Substitutions in a nanobody designed against a DUF559 protein

The target is a DUF559 domain-containing protein from Devosiaceae.

Target sequence: MGQRTELARKLRREPTPAELRFWEILYTFRQSGWHFRRQVPVGPYIVDFACKRAKLAFEIDGDSHYSDAGLAADAVRTAYIEERGYRVVRFTNLDVLGNPEGVYLLVADALKSAPPNLPLKRGRNRLDER

Starting nanobody, numbered sequentially along the chain: DVQLVESGGGLVQPGGSLRLSCAASGRTFSTYTMGWFRQAPGKAREFVVAIFAGGFTIDAVSLEGRFTISRDNAKNTVYLQINSLRPEDTAVYYCASLRYTGLLASRRSSGYDYWGQGTLVTVSS

Predicted complex (target, then binder):
């Protein structure tokens, strides 16, 4: 079993219950025209969910965040992603599974406060959003 | 760096109301989460309310909706309206900012990056 097999397995890992639930929470936003991608590469990291138009990265944190090593690694990861222009929104597994309404409202808030792809001037057309 | 300065604390009677302000100096906080915490004498600092960049708010359930947060991004200022004041609301009130957005993290003091010096609210007859 070589490194290629482990990398392939890593890239093909199944979503967690919280990740599946979060995708379901995004349904209404996706119906409204927001495009989200799952497992998005950003440099050496893979972001759980991202919306390129809003420059939002969503991270669903596991229980490993309680360790000192996990907290340090999270800070480095977050700084790297933010340097690439993304605003990071973090949820715990407990947030997603236990408070889906709060998660929905915070995603809505984040999308509402995101800057447009292009400056908005009295209802500019879609071509200006490239 | 960012500086946060609270104001509006003072002595009030039970049942009264008070409005605290938190002015930020430096760059705009339009994308930051802003929160209020308080620390009563001899007690741990506790979460009061927070407001997210888009205006969504969360509060401590135990405070029964008596605390309302608002923000004015043009003035880089956050407000805390405290109604129906009780003696147990006596505390130093702190404004704080959190550079990233997180639902659980915004309820925890350890999640916040910048803090004001605090303003004292005393509720007594």
């Amino acid at each position: 079993m070589g490194q290629r097999t482990e990398l392939a397995r890593k890239l093909r890992r199944e979503p967690t219950p919280a990740e599946l639930r979060f995708w379901e929470i995004l349904y209404t936003f996706r119906q409204s025209g927001w495009h989200f991608r799952r497992q998005v590469p950003v440099g050496p990291y893979i972001v759980d969910f991202a919306c390129k138009r809003a420059k939002l990265a969503f991270e669903i944190d596991g229980d490993s965040h309680y360790s000192d090593a996990g907290l340090a690694a999270d800070a480095v990861r977050t700084a790297y992603i933010e340097e690439r222009g993304y605003r990071v929104v973090r949820f715990t597994n407990l947030d997603v599974l236990g408070n889906p309404e709060g998660v929905y409202l915070l995603v809505a808030d984040a999308l509402k406060s995101a800057p447009p792809n292009l400056p908005l001037k009295r209802g500019r057309n879609r071509l200006d959003e490239r | 760096d960012v500086q946060l300065v609270e104001s509006g604390g003072g002595l009030v009677q039970p049942g009264g109301s008070l409005r605290l302000s938190c002015a930020a100096s430096g760059r705009t906080f339009s994308t930051y989460t802003m929160g209020w915490f308080r620390q009563a004498p001899g007690k741990a600092r506790e979460f009061v309310v927070a407001i997210f960049a888009g205006g969504f708010t969360i509060d401590a359930v135990s405070l029964e909706g008596r605390f309302t947060i608002s923000r004015d991004n043009a003035k880089n200022t956050v407000y805390l309206q405290i109604n129906s004041l009780r003696p147990e609301d006596t505390a130093v009130y702190y404004c704080a900012s959190l550079r990233y957005t997180g639902l659980l993290a915004s309820r925890r003091s350890s999640g916040y990056d910048y803090w004001g010096q605090g303003t004292l609210v005393t509720v007594s007859s």

All structures and changes in binding described here are computed predictions, not measurements.

1. The first variant has leucine in place of the binder's Phe52, a CDR2 residue that rests against Leu106 in a target helix. Bearing this substitution, the binder is predicted to bind much less strongly than the starting design, which remains the current lead. No reliable bound arrangement emerges. Leucine is also hydrophobic, but may lack the broad, flat surface needed here.

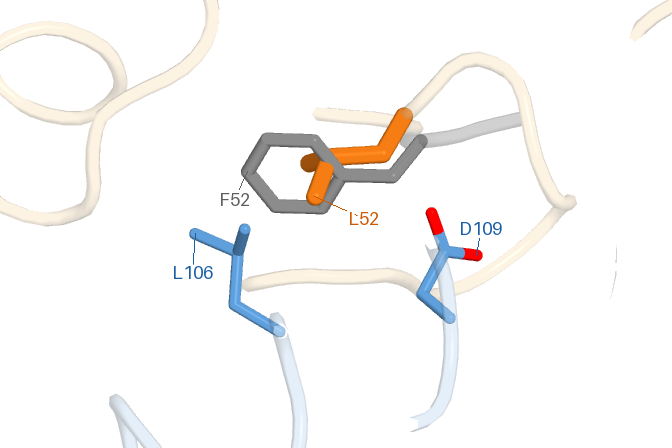
Leucine in place of Phe52 near target Leu106 and Asp109, with the old side chain gray, the new one orange and target residues blue. Throughout, dashed lines are the polar contacts of just the one model drawn; the discussion ignores those that don't recur across predictions.

2. Tyrosine goes in place of Leu104 in CDR3, which contacts Thr92 on a target strand. The modelled interface is more stable, and this variant becomes the current lead. Tyr104 keeps the Thr92 contact and also reaches target Tyr66, so the longer, aromatic side chain probably helps by covering more surface.

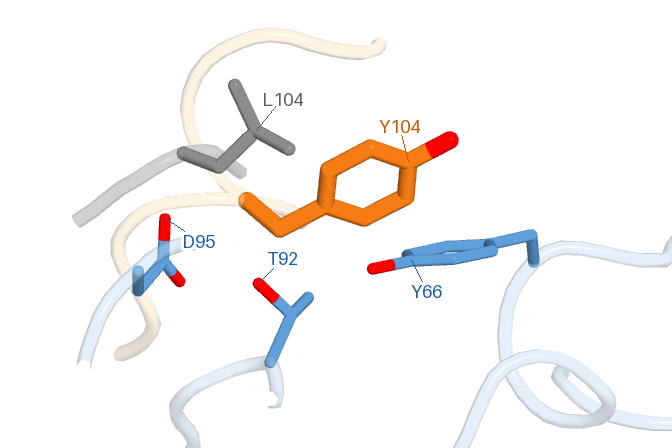
Tyrosine in place of Leu104, with target Tyr66, Thr92 and Asp95.

3. Threonine stands in place of Ser110, a CDR3 residue that only grazes target Leu71. The variant shows essentially unchanged predicted binding, and serine is retained. Thr110 makes no consistent contact, suggesting that an extra methyl group matters little at this edge of the interface.

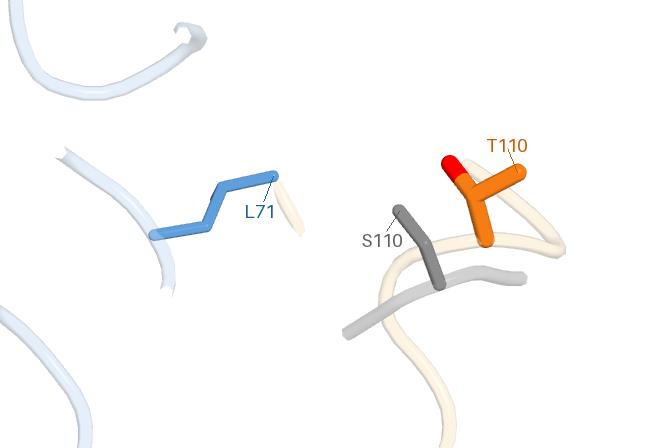
Threonine in place of Ser110, with target Leu71.

4. Methionine is put in place of Phe52, the binder residue lying against target Leu106. Given this substitution, the variant is expected to fall far short of the current lead. Met52 still touches Leu106, but the binder's Phe56 no longer does. The rigid ring at position 52 may organize neighboring packing in a way a flexible chain cannot.

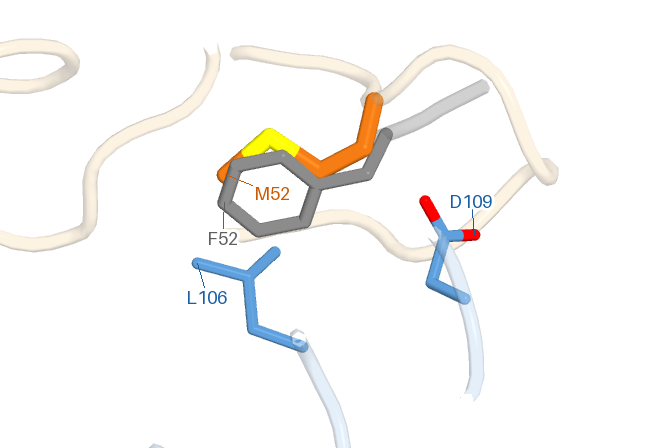
Methionine in place of Phe52, with target Leu106 and Asp109.

5. Leucine goes in place of Phe56 in CDR2, which lies against target Leu105, Leu106 and Asp109 and forms a backbone hydrogen bond to Asp109. The binder is now predicted to bind more strongly, and the variant becomes the current lead, carrying Leu56 and Tyr104. Leu56 has the same partners and hydrogen bond, so the contacts do not explain the gain, though they suggest that a ring is dispensable here.

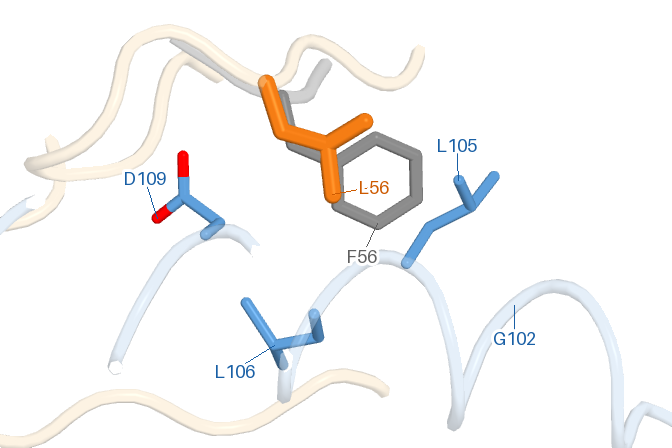
Leucine in place of Phe56, with target Gly102, Leu105, Leu106 and Asp109.

6. Histidine stands in place of Gly54, whose CDR2 backbone hydrogen-bonds to Asp109 and Lys112 on the target helix. The modelled interface is far less stable, and the substitution is dropped. The binder finds no dependable position on the target. Glycine, having no side chain, probably lets the loop approach closely or bend in a way other residues resist.

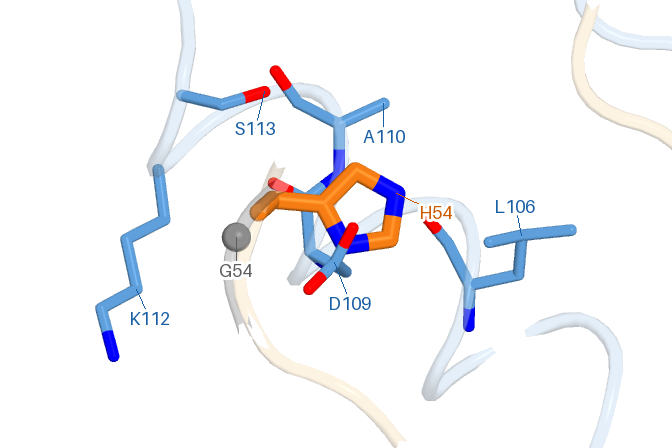
Histidine in place of Gly54, overlaid on the earlier pose, with target Asp109, Lys112 and Ser113.

7. Leucine is again put in place of Phe52, the partner of target Leu106, now in a binder carrying Leu56 and Tyr104. The variant shows much poorer predicted binding, and phenylalanine stays. This time Leu52 settles against Leu106 and Asp109, but touching the same helix apparently does not reproduce the ring's fit.

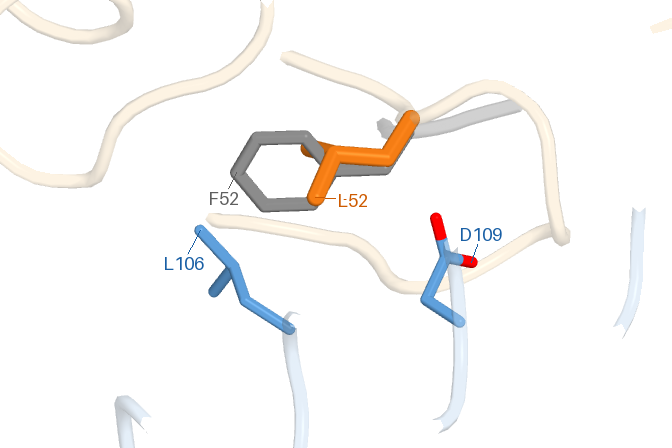
Leucine in place of Phe52, with target Leu106 and Asp109.

8. Phenylalanine goes in place of the binder's Gly102 in CDR3, which brushes target Arg90 and Leu106. The variant is expected to fall well below the current lead and is set aside. No convincing complex is obtained. The glycine sits between Thr101 and Leu103, both closely engaged with the target, so a ring may crowd the site or distort the loop.

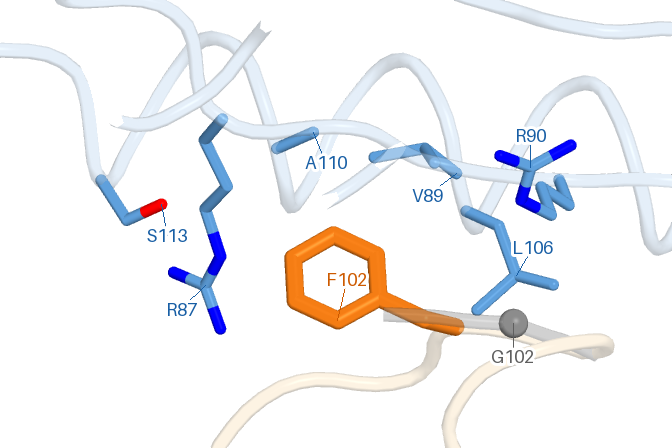
Phenylalanine in place of binder Gly102, with target Val89, Arg90 and Leu106.

9. This variant has isoleucine in place of Gly54 and glutamine in place of the binder's Gly102. The former glycine hydrogen-bonds to target Asp109 and Lys112, while the latter lightly contacts Arg90 and Leu106. Bearing both substitutions, the binder is predicted to bind far less strongly, and neither is kept. Its placement is uncertain. Either added side chain could obstruct binding, and their effects cannot be separated.

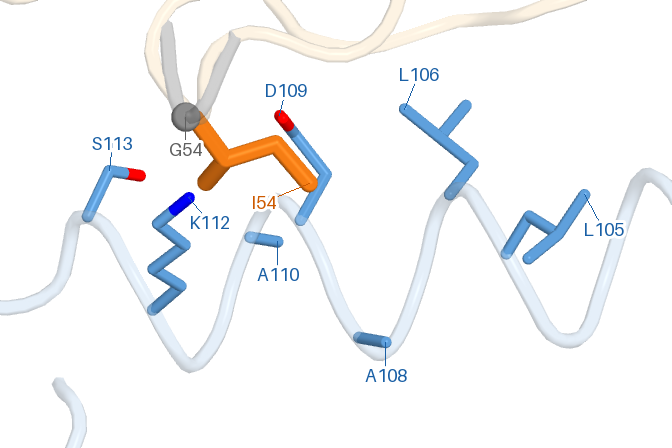
Isoleucine in place of Gly54, overlaid on the earlier pose, with target Leu106, Asp109 and Lys112.

10. Threonine stands in place of Gly54, the binder's backbone link to target Asp109 and Lys112. The computed interface is much less stable, so glycine remains. Again there is no trustworthy binding mode. Even a modest polar side chain is poorly tolerated, which supports a need for glycine's minimal size or backbone freedom.

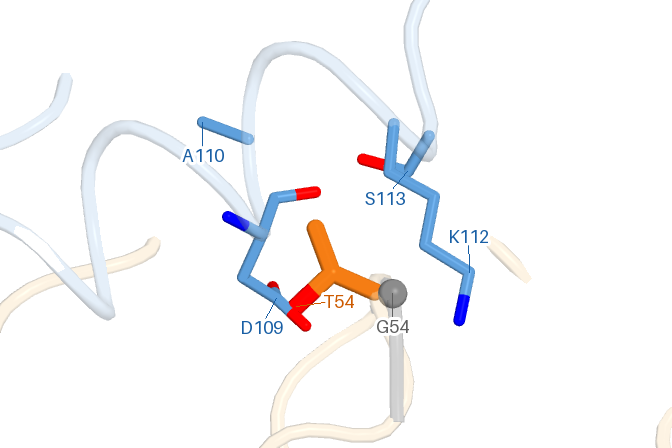
Threonine in place of Gly54, overlaid on the earlier pose, with target Asp109 and Lys112.

11. Isoleucine goes in place of Leu56, which contacts target Leu105, Leu106 and Asp109. The variant shows far poorer predicted binding, and Leu56 is retained. Ile56 keeps these partners and the backbone bond to Asp109, but the binder shifts. Its Tyr104 gains a hydrogen bond to the backbone of target Tyr66, its Tyr104 and Arg108 meet target Leu71, and its Leu103 leaves target Gly102. Isoleucine branches closer to the backbone than leucine or phenylalanine, which may force a less favorable fit despite the added contacts.

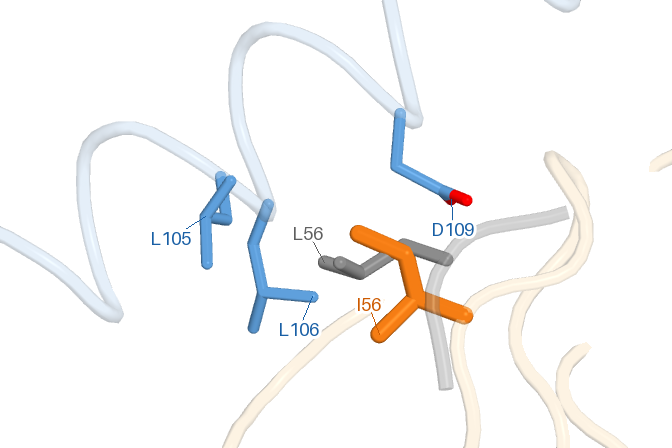
Isoleucine in place of Leu56, with target Leu105, Leu106 and Asp109.

12. Valine is put in place of Phe52, and lysine in place of Leu56. Both outgoing residues contact target Leu106, and Leu56 also meets Leu105 and Asp109. Given this pair, the variant is expected to trail the current lead by a wide margin and is discarded. No clear docking arrangement is found. Losing the ring and bringing charge to a hydrophobic patch could each be costly, so neither can be singled out.

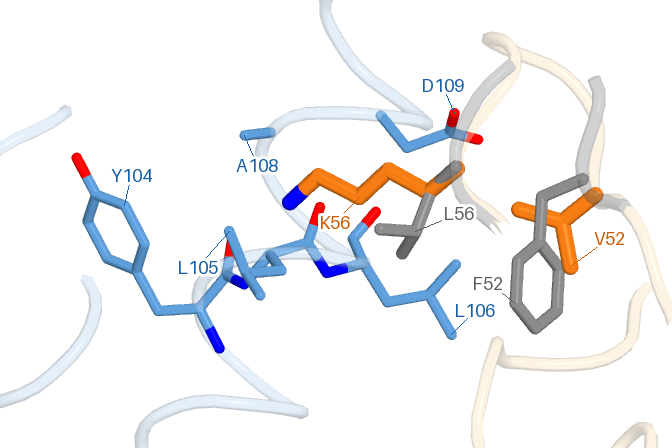
Valine in place of Phe52 and lysine in place of Leu56, overlaid on the earlier pose, with target Leu105, Leu106 and Asp109.

13. Arginine stands in place of Phe52, the binder's ring against target Leu106. The binder is predicted to bind much less strongly, and the current lead stands. The complex cannot be placed with confidence. Although target Asp109 offers an opposite charge nearby, a flexible, charged chain seems a poor substitute for aromatic packing.

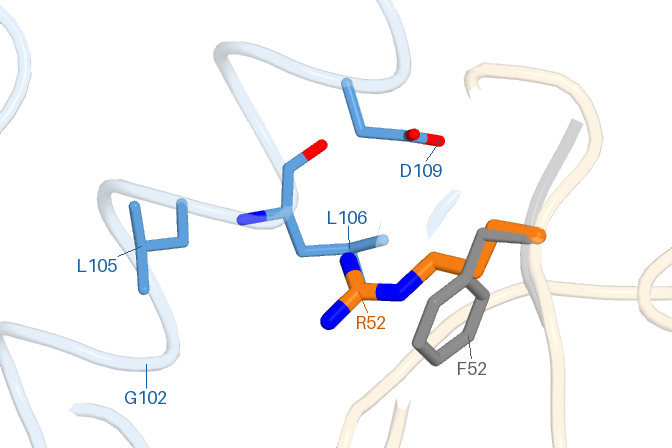
Arginine in place of Phe52, overlaid on the earlier pose, with target Leu106 and Asp109.

14. Phenylalanine returns in place of Leu56, against target Leu105, Leu106 and Asp109, while arginine goes in place of Tyr100, which contacts Val88 and Arg90 on a target strand. The modelled interface is more stable, and this variant becomes the current lead. Phe56 keeps the same partners, whereas Arg100 lies against Thr78 and Glu82 on a target helix and forms a salt bridge with Glu82. The binder's Ala53 gains a backbone hydrogen bond to Asp109, while its Thr101 loses a backbone bond to Val88 and contact with Leu106. This design differs only by Arg100 from variant 2, which variant 5 had already surpassed, so the arginine appears beneficial, probably through charge pairing.

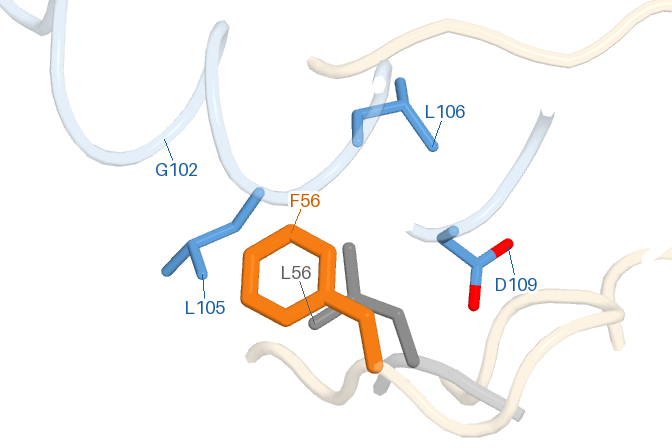
Phenylalanine in place of Leu56, with target Gly102, Leu105, Leu106 and Asp109.

15. Glycine goes in place of Ala53 in CDR2, whose backbone hydrogen-bonds to target Asp109. The variant shows about the same predicted binding, and alanine is kept. Gly53 preserves the bond, suggesting that the methyl group contributes little.

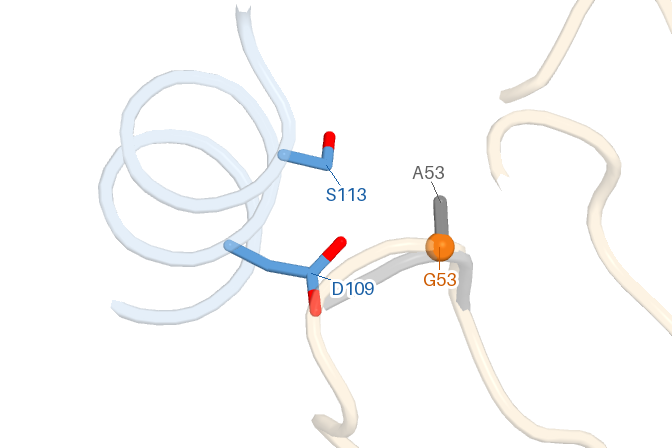
Glycine in place of Ala53, with target Asp109 and Ser113.

16. Methionine stands in place of Ala53, one of the binder's backbone links to target Asp109. The variant is expected to fall far short of the current lead and is not carried forward. The hydrogen bond survives, so the contacts leave the loss unexplained, although a long side chain may be hard to accommodate.

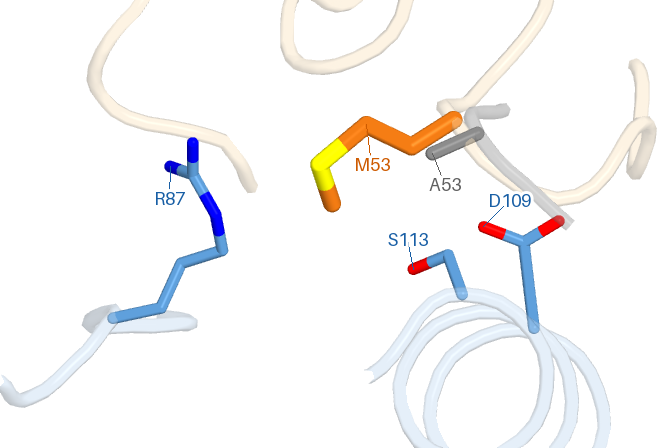
Methionine in place of Ala53, with target Arg87, Asp109 and Ser113.

17. Tyrosine is put in place of Ala53, again at the backbone bond to target Asp109. Bearing this substitution, the binder is predicted to bind far less strongly, and alanine stays. Tyr53 meets target Ser113 and the binder's Thr101 regains Leu106, but both the bond from position 53 to Asp109 and the salt bridge from Arg100 to Glu82 disappear. Together with the glycine and methionine results, this suggests room for only a small residue.

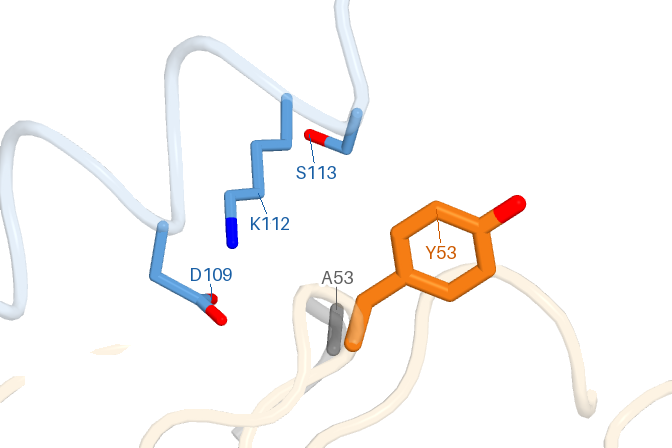
Tyrosine in place of Ala53, with target Asp109, Lys112 and Ser113.

The best design overall is variant 14, which differs from the start by arginine in place of Tyr100 and tyrosine in place of Leu104. It is predicted to bind much more strongly than the starting nanobody, with a confidently modelled interface.

Final sequence: DVQLVESGGGLVQPGGSLRLSCAASGRTFSTYTMGWFRQAPGKAREFVVAIFAGGFTIDAVSLEGRFTISRDNAKNTVYLQINSLRPEDTAVYYCASLRRTGLYASRRSSGYDYWGQGTLVTVSS

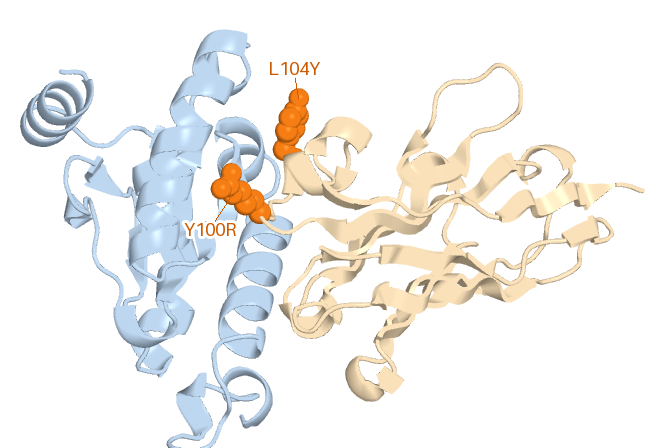
The final complex, with the target pale blue, the binder pale orange and side chains that differ from the start as orange spheres.

Against the target helix bearing Leu105, Leu106, Asp109 and Lys112, the predictions favor a CDR2 with phenylalanine at 52, alanine or glycine at 53, and glycine at 54. The backbone of binder residues 53 to 56 hydrogen-bonds to Asp109. Position 56 accepts phenylalanine or leucine; leucine does better alongside Tyr100 but is untested with Arg100.

In CDR3, they favor arginine at 100, which joins the binder's Arg99 in pairing with target Glu82, and tyrosine at 104, spanning target Tyr66 and Thr92. Two binder residues that were never varied also carry the interface: Thr101 bonds backbone to backbone with target Arg90, and hydrophobic Leu103 nestles among target Phe91, Asp95, Gly102, Val103 and Leu106. The predictions argue against giving up the binder's ring at 52, adding bulk at 53, placing isoleucine at 56, or replacing its glycines at 54 and 102.